Mutating a nanobody against a DUF3253 domain-containing protein

The target, from a Planctomycetaceae bacterium: MQASDTLTPQLRDHCTQVLEAYLIRDAASRSASPDYSGWLDRITRMDGLTARDLTSAHGFLIAEGLLRFEITGRSVGLQYQVSTLGRDMLRKANATSEEDEPDARTDVEEPDTRSAA

The starting nanobody: QVQLVESGGGLVQPRGSLRLSCAASGFTISIYLMSWYRQAPGKEREMVSTINFGGTPLNYSDSVKGRFTISRDNAKNTVYLHMNSLKPEDTAVYYCNAIGDPDFPWGQGTQVTVSS

In silico complex, binder last:
Amino acid sequence: MQASDTLTPQLRDHCTQVLEAYLIRDAASRSASPDYSGWLDRITRMDGLTARDLTSAHGFLIAEGLLRFEITGRSVGLQYQVSTLGRDMLRKANATSEEDEPDARTDVEEPDTRSAA
Amino acid sequence: QVQLVESGGGLVQPRGSLRLSCAASGFTISIYLMSWYRQAPGKEREMVSTINFGGTPLNYSDSVKGRFTISRDNAKNTVYLHMNSLKPEDTAVYYCNAIGDPDFPWGQGTQVTVSS
């Protein structure tokens, strides 16, 4: 499967939400513990995204180098971290959206994150 | 140069309300996810809520969902936390910070004390 498959508006939106969710979890874990490794368990559930949506977003983000994965620390299995490129992409998208209508008039009832830190 | 100044805390009765403010200087909040955190004595700092650059809240911790509302005013470079139905468990020092750059310095915070 090619990593640069068609980026639909919906896939782009899902990738943004997944990146934000990992950043939120990273910040929460870092603020809570000096022993935090910098690596997070896979996000397996997000409101508004199906399991297939999450799989597609992870695949795209990893293929584009926006999300990294490794086996690290005490966890068995894969762990994840937003890359510098992923952080930069979110900032650039935010900086250029001043002319866009905020179609991100998304009311996030529960913005996805499992903030059960 | 980067600075975050929290204000609006105080002593309040249970079920009372407070509005916290976080004024940023040295950077523009408009391109960052912004979060509120709190830290009770002897406990770890915990994230309370996060808002994206466009003003959409992205999460609330379970302990505050339905009672707290995060908002932002990019023109004033300020983030807010509206706290309603306060409980003694909400007693803590409250901090804001940006997400995406782990080296942003913490402010001194603003104390919220909820007593009977």

The site is mostly helical, with one stretch of the target running from Glu20 to Ala32 and another from Arg87 to Glu98. On the first, the binder's Leu33, Met47, Thr50, Leu58 and Ile99 gather around target Glu20, Leu23, Ile24, Ala27 and Ala28, while framework residues reach target Ser31 and Ala32. On the second, binder Ile31, Tyr32 and Phe53 lie against target Ala95, Arg91 and Asn94 respectively, and the binder's Gly100 backbone hydrogen-bonds to target Arg87 and Arg91. Numbering is sequential along each chain, with no antibody scheme.

All structures and binding effects here are computed, not measured, and could be mistaken. Each trial is made on, and compared with, the best design so far.

In trial 1, the sequence containing Ile31Arg and Thr50Ile is predicted to bind far more loosely. No reliable pose emerges. The original Ile31 in CDR1 rests on target Ala95, and Thr50 in CDR2 on target Ile24. A long cation near target Arg91 or extra bulk against Ile24 could be responsible.

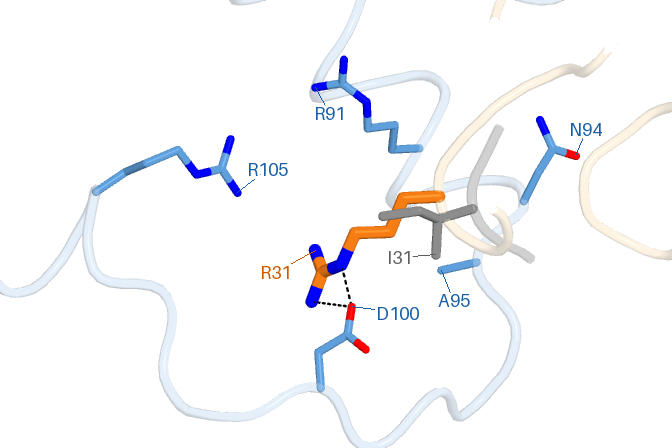
Ile31Arg near target Arg91, Asn94 and Ala95, with the old side chain gray, the new one orange and target residues blue. In every panel, a dashed line is a polar contact in that particular model; some don't hold up in repeat predictions, and the text doesn't count them.

When Pro102Arg is applied in trial 2, binding should strengthen, and the mutation is kept. This CDR3 proline only grazes target Arg30, and the arginine finds no steady partner. However, the pose shifts: binder Ile31 reaches target Arg91, and binder Asp101 forms a salt bridge with it. The benefit seems indirect, perhaps from releasing proline's constraint on the loop.

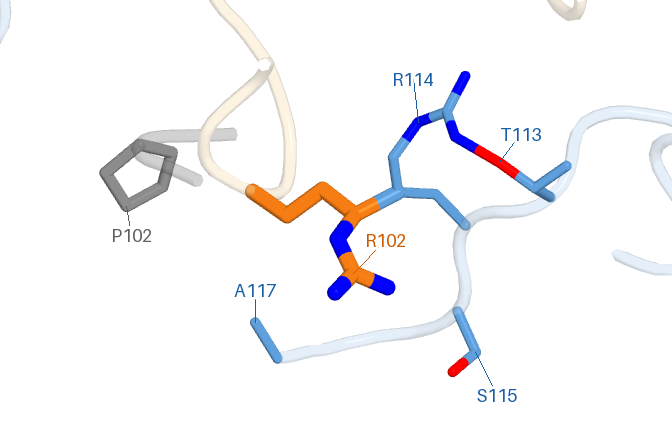
Pro102Arg with target Thr113, Arg114, Ser115 and Ala117, the old binder overlaid on the new pose.

Trial 3 combines Gly54Leu, Leu58Tyr and Phe104Glu, and honestly, the prediction looks like a step backward. In CDR2, Tyr58 stays on target Ile24 and hydrogen-bonds to target Glu20, where leucine simply packed. Leu54 and Glu104 make no lasting contact. The binder moves and its Gly100 loses the bond to target Arg87, so the new polar contact may come at a price.

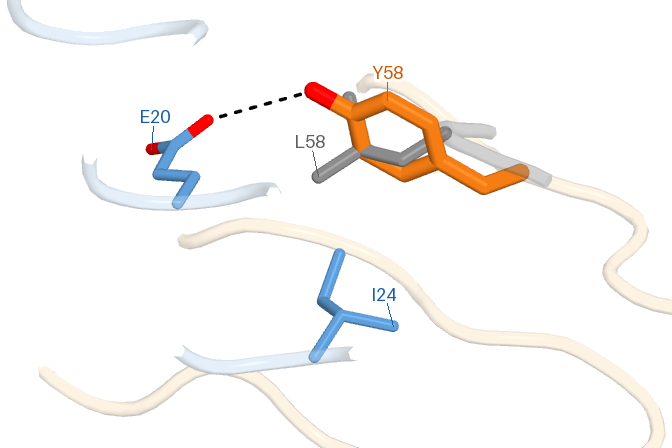
Leu58Tyr beside target Glu20 and Ile24.

As a variant of the best design so far, trial 4's Thr28Arg, Ile99Gly and Asp101Asn mutant is predicted to be a much weaker binder. It has no dependable pose. Binder Thr28 had no steady contact, but glycine removes the CDR3 side chain covering target Leu23 and Ala27, and asparagine removes the charge paired with target Arg91. Either loss could contribute.

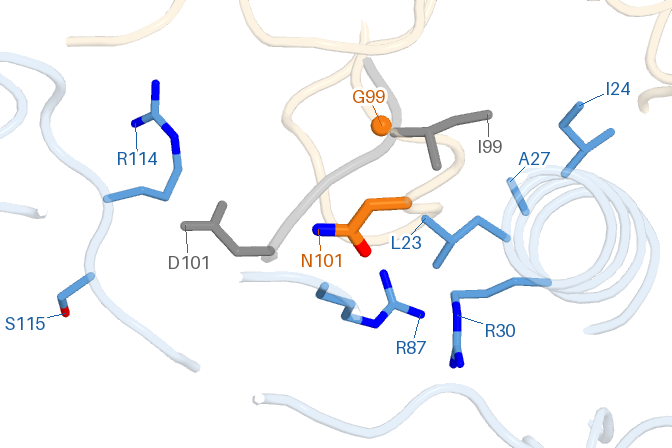
Asp101Asn and Ile99Gly overlaid on the earlier pose, with target Leu23, Ile24, Ala27 and Arg87.

The computed outcome of Gly26Pro, Phe53Tyr and Asn59Asp in trial 5 is no real change in binding, so they are not kept. In a shifted pose, binder Tyr53 retains phenylalanine's contact with target Asn94 but not with Leu90. Binder Pro26 and Asp59 have no steady partners, which may explain their apparent tolerance.

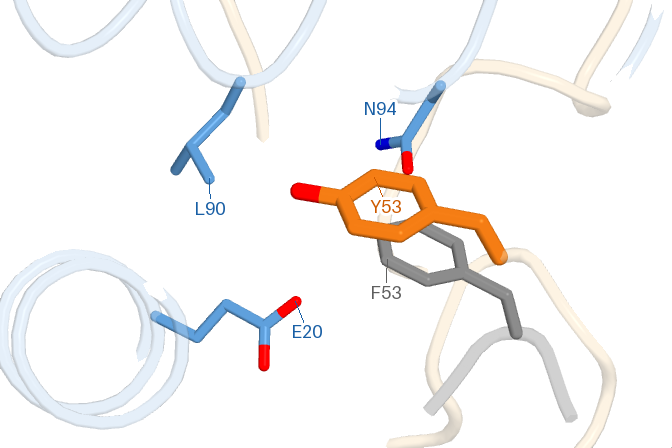
Phe53Tyr among target Glu20, Leu90 and Asn94.

Trial 6 pairs Phe53Ala with Ile99Leu, and the expected effect on affinity is beneficial. Both carry forward. Binder Ala53 still touches target Asn94, while Leu99 trades target Leu23 for Ile24 and keeps Ala27. As the binder resettles, its Ile31 gains packing and a backbone hydrogen bond with target Asn94, and its Leu33 reaches target Ile24. Removing the ring may allow a closer fit, though the mutations cannot be credited separately.

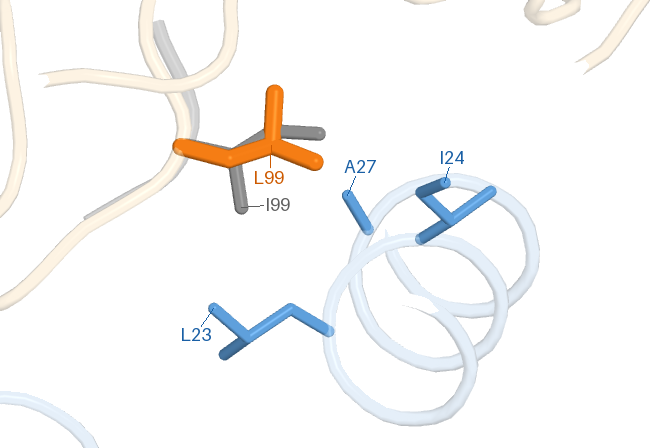
Ile99Leu against target Leu23, Ile24 and Ala27.

In trial 7, the sequence containing Thr28Lys, Thr50Val and Gly100Trp is modelled as binding much more loosely. Binder Lys28 finds no partner, Val50 stays on target Ile24, and Trp100 preserves the backbone bond to target Arg87. Yet the pose moves, separating binder Leu33 from target Ile24 and binder Asp101 from target Arg91. Tryptophan may be hard to accommodate where the backbone approaches the target, but it is not tested alone.

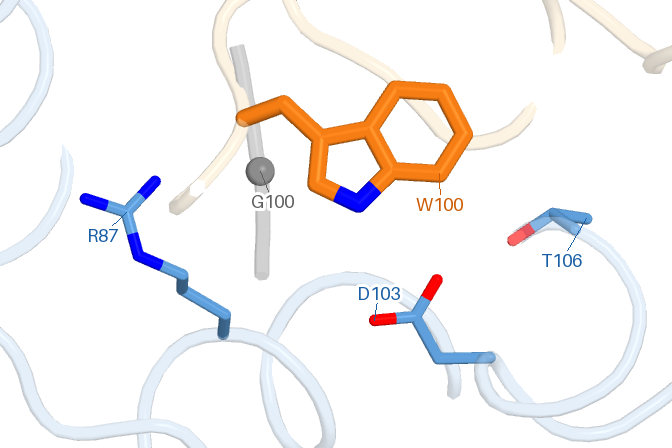
Gly100Trp with target Arg87, Asp103 and Thr106.

When Leu33Asn, Ala53Tyr and Gly100Thr are applied in trial 8, binding should weaken sharply. The model offers no trustworthy pose. The binder's Leu33, which covered target Glu20 and Ile24, becomes polar, a ring returns beside target Asn94, and the glycine bonded to target Arg87 acquires a branched side chain. Any of these could disturb the fit.

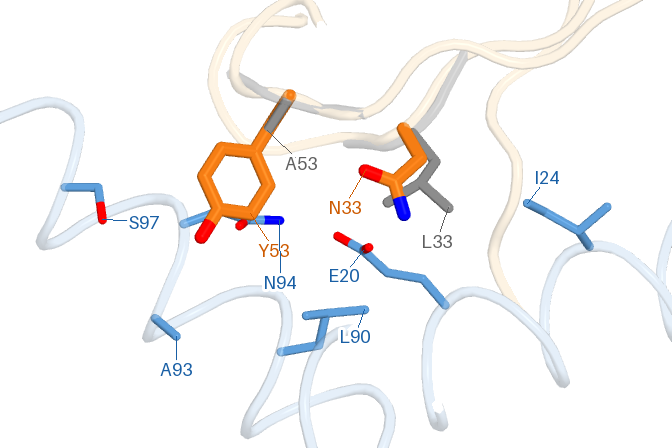
Leu33Asn and Ala53Tyr overlaid on the earlier pose, with target Glu20, Ile24, Leu90 and Asn94.

Trial 9 makes only Leu33Ile, and honestly, the modelled mutant looks like a setback. The pose shifts, and isoleucine keeps target Glu20 but loses Ile24. Since it is just as hydrophobic as leucine, shape probably matters here: branching nearer the backbone may spoil the reach to Ile24.

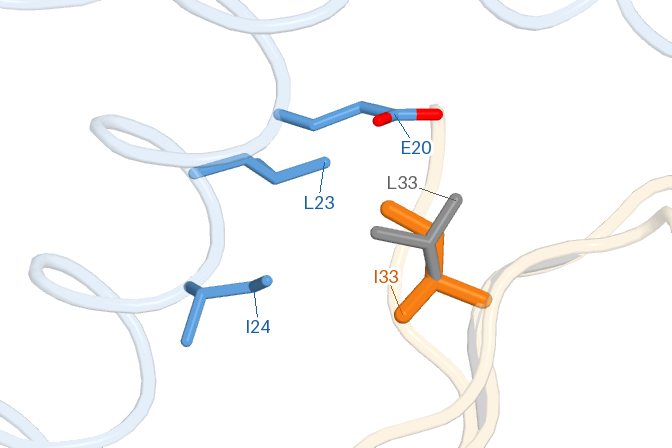
Leu33Ile with target Glu20, Leu23 and Ile24, the old binder overlaid on the new pose.

As a variant of the best design so far, trial 10's Asn52Val is predicted to be a far weaker binder. No convincing pose is found. This CDR2 asparagine only brushes target Glu20, so its contacts do not explain the size of the loss. It may support the loop's shape or provide a polar neighbor for the glutamate.

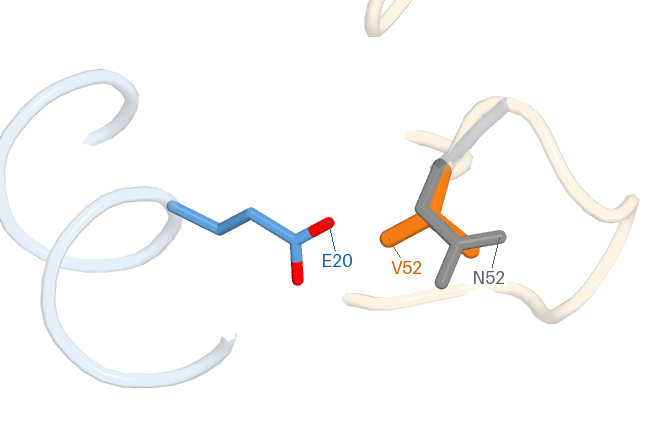
Asn52Val overlaid on the earlier pose, beside target Glu20.

The predicted outcome of Ala53Asn in trial 11 is a loss of binding. Asparagine stays against target Asn94 and adds a hydrogen bond to the target's Leu90 backbone. But the binder shifts, and its Ile31 loses hold of target Asn94 and Ala95. The new bond apparently does not repay that loss.

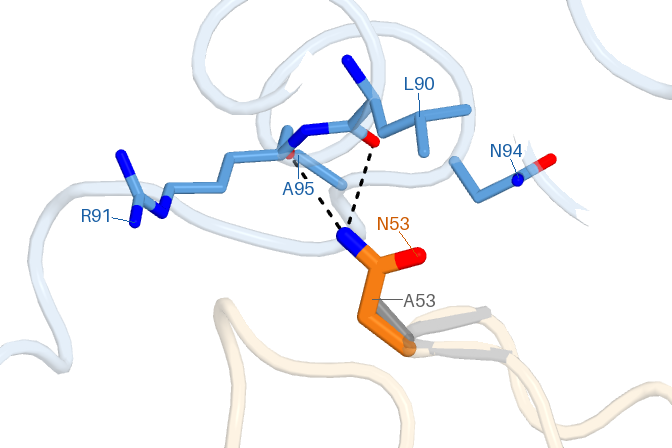
Ala53Asn with target Leu90, Arg91, Asn94 and Ala95, the old binder overlaid on the new pose.

Trial 12 tries Ala53Arg, and the expected effect on affinity is strongly detrimental. Arginine also bonds to the target's Leu90 backbone, but gives up alanine's packing on target Asn94, and binder Ile31 leaves target Ala95. Together with trial 11, this suggests that small size serves this position better than hydrogen bonding.

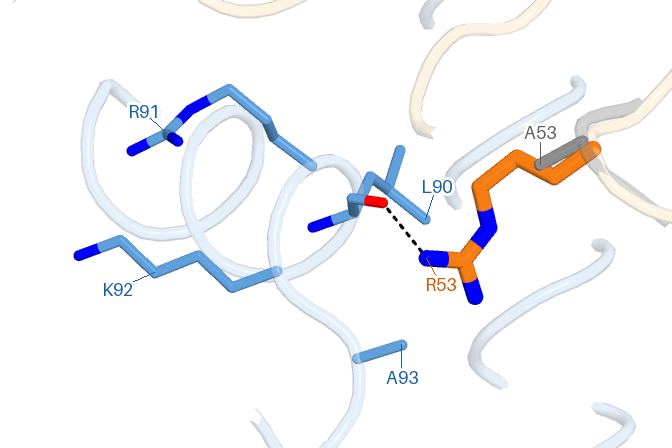
Ala53Arg with target Leu90, Arg91, Lys92 and Ala93, the old binder overlaid on the new pose.

In trial 13, the sequence containing Tyr32Arg, Leu58Ile and Asp101Asn is predicted to bind far less tightly. Binder Arg32 exchanges a glancing contact with target Arg91 for a salt bridge to target Glu101, and Ile58 keeps leucine's partners. Binder Asn101 escapes the repulsion from target Asp88 but forfeits the bridge to Arg91. Binder Leu33 also slips off target Ile24 again, though no single cause is isolated.

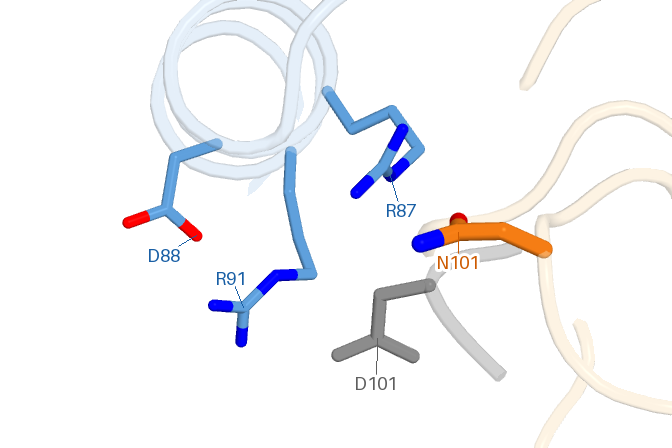
Asp101Asn near target Arg87, Asp88 and Arg91.

When Ile31Val, Arg102Asp and Phe104Ile are applied in trial 14, binding should strengthen, and all three are kept. Binder Val31 preserves isoleucine's contacts with target Arg91, Asn94 and Ala95. Asp102 skims target Arg87, and Ile104 has no steady partner. The binder's Gly100 backbone switches from target Arg87 to Arg91, while its Asp101 loses both the salt bridge and the unfavorable approach to target Asp88. That bridge is apparently dispensable, and an acidic residue at 102 may suit the nearby arginines.

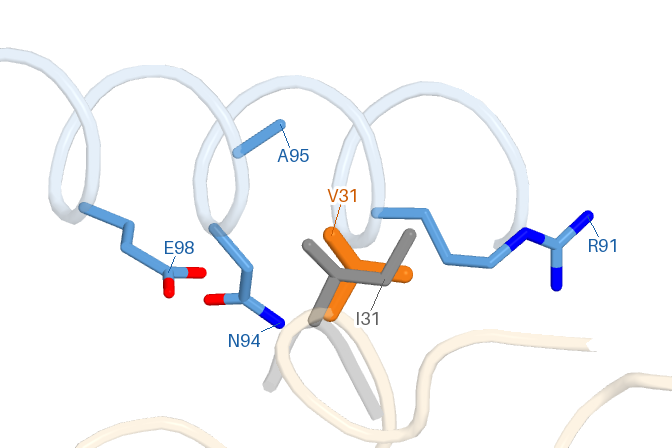
Ile31Val against target Arg91, Asn94, Ala95 and Glu98.

Trial 15 restores starting residues with Val31Ile, Ala53Phe and Leu99Ile, and honestly, the prediction looks like a big step backward. Binder Phe53 still meets target Asn94, and Ile99 even adds target Leu23. However, binder Ile31 no longer packs against target Asn94, and binder Leu33 loses target Ile24, suggesting a poorer overall fit.

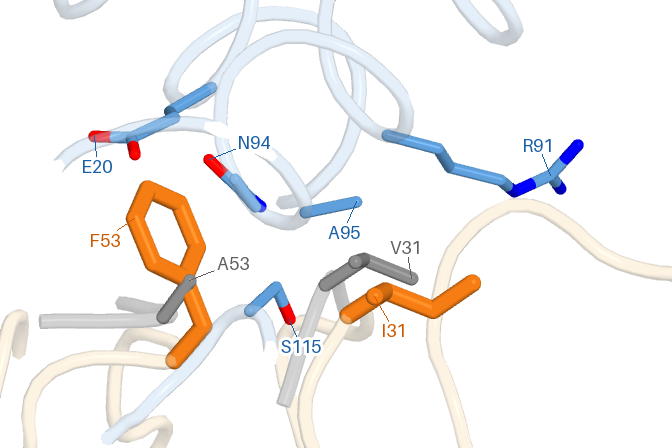
Val31Ile and Ala53Phe with target Glu20, Arg91, Asn94 and Ala95.

As a variant of the best design so far, trial 16's Val31Ile alone is predicted to be about equally effective, so valine stays. Isoleucine drops the packing on target Asn94 but holds the backbone bond and target Arg91 and Ala95. This points to binder positions 53 and 99 for the loss in trial 15, and to 102 and 104 for the gain in trial 14.

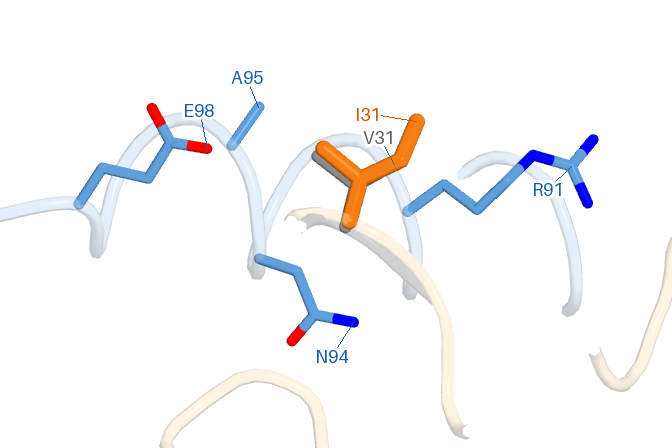
Val31Ile against target Arg91, Asn94, Ala95 and Glu98.

The computed outcome of Leu33Asn in trial 17 is a large loss of binding. The nanobody adopts a different pose, in which Asn33 leaves target Glu20 and Ile24 for the target's Gly59 backbone and Ala63. Leucine's nonpolar surface seems to help anchor the original arrangement.

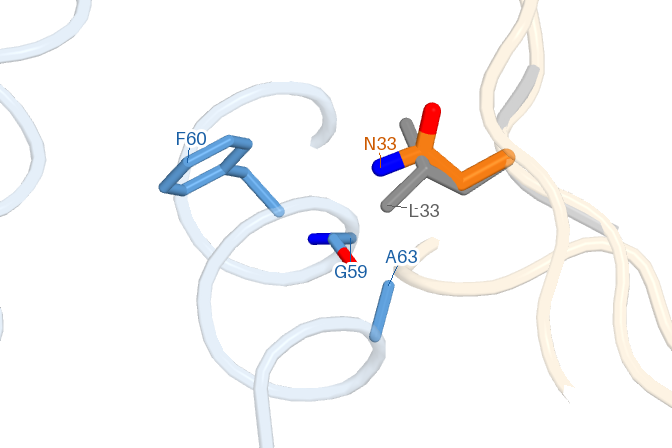
Leu33Asn with target Gly59, Phe60 and Ala63, the old binder overlaid on the new pose.

Trial 18 pairs Asn59Asp with Leu99Glu, and the expected effect on affinity is very unfavorable. Binder position 59 grazes target Ile24 either way, but Glu99 loses Ile24 and hardly reaches target Ala27. Binder Glu44 also leaves target Ala32. Since Asn59Asp was tolerated in trial 5's combination, a charge facing the nonpolar patch is the likelier cause.

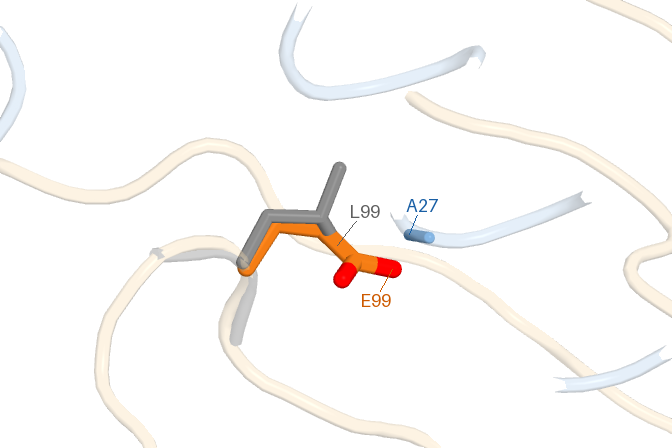
Leu99Glu beside target Ala27, the old binder overlaid on the new pose.

The best design overall comes from trial 14. It carries Ile31Val, Phe53Ala, Ile99Leu, Pro102Asp and Phe104Ile relative to the start, and is predicted to bind far better, with a confidently modelled interface.

Its sequence: QVQLVESGGGLVQPRGSLRLSCAASGFTISVYLMSWYRQAPGKEREMVSTINAGGTPLNYSDSVKGRFTISRDNAKNTVYLHMNSLKPEDTAVYYCNALGDDDIPWGQGTQVTVSS

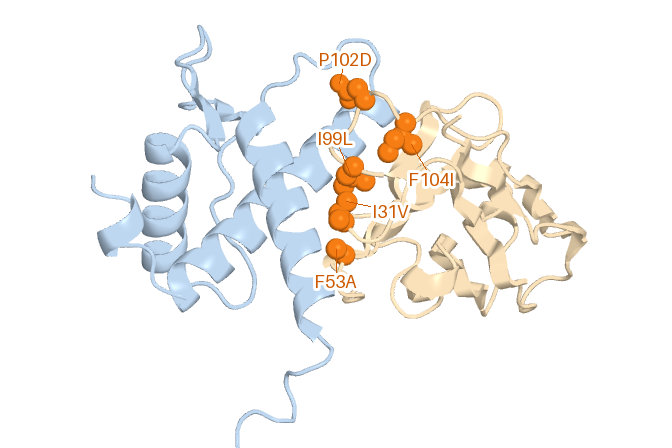
The final complex, with the target pale blue, the binder pale orange and side chains that differ from the start as orange spheres.

For this target, the predictions favor nonpolar coverage of its Ile24 and Ala27. Leucine suits binder positions 33 and 99, supported by Met47, Thr50 and Leu58, while binder Tyr37, Glu44 and Arg45 meet target Ser31 and Ala32. Against target Arg91, Asn94 and Ala95, they favor valine or isoleucine at binder position 31 and alanine at 53, with Tyr32 and the Gly100 backbone engaging Arg91. Binder Asn52 is worth retaining, and Asp102 with Ile104 is favored as a pair despite little direct contact.

The predictions argue against asparagine or isoleucine at binder position 33, valine at 52 and larger polar side chains at 53. Less certainly, because these mutations came in groups, they disfavor glycine or glutamate at 99 and any side chain at 100. An added hydrogen bond or salt bridge is not expected to help if it displaces the packing on either helix.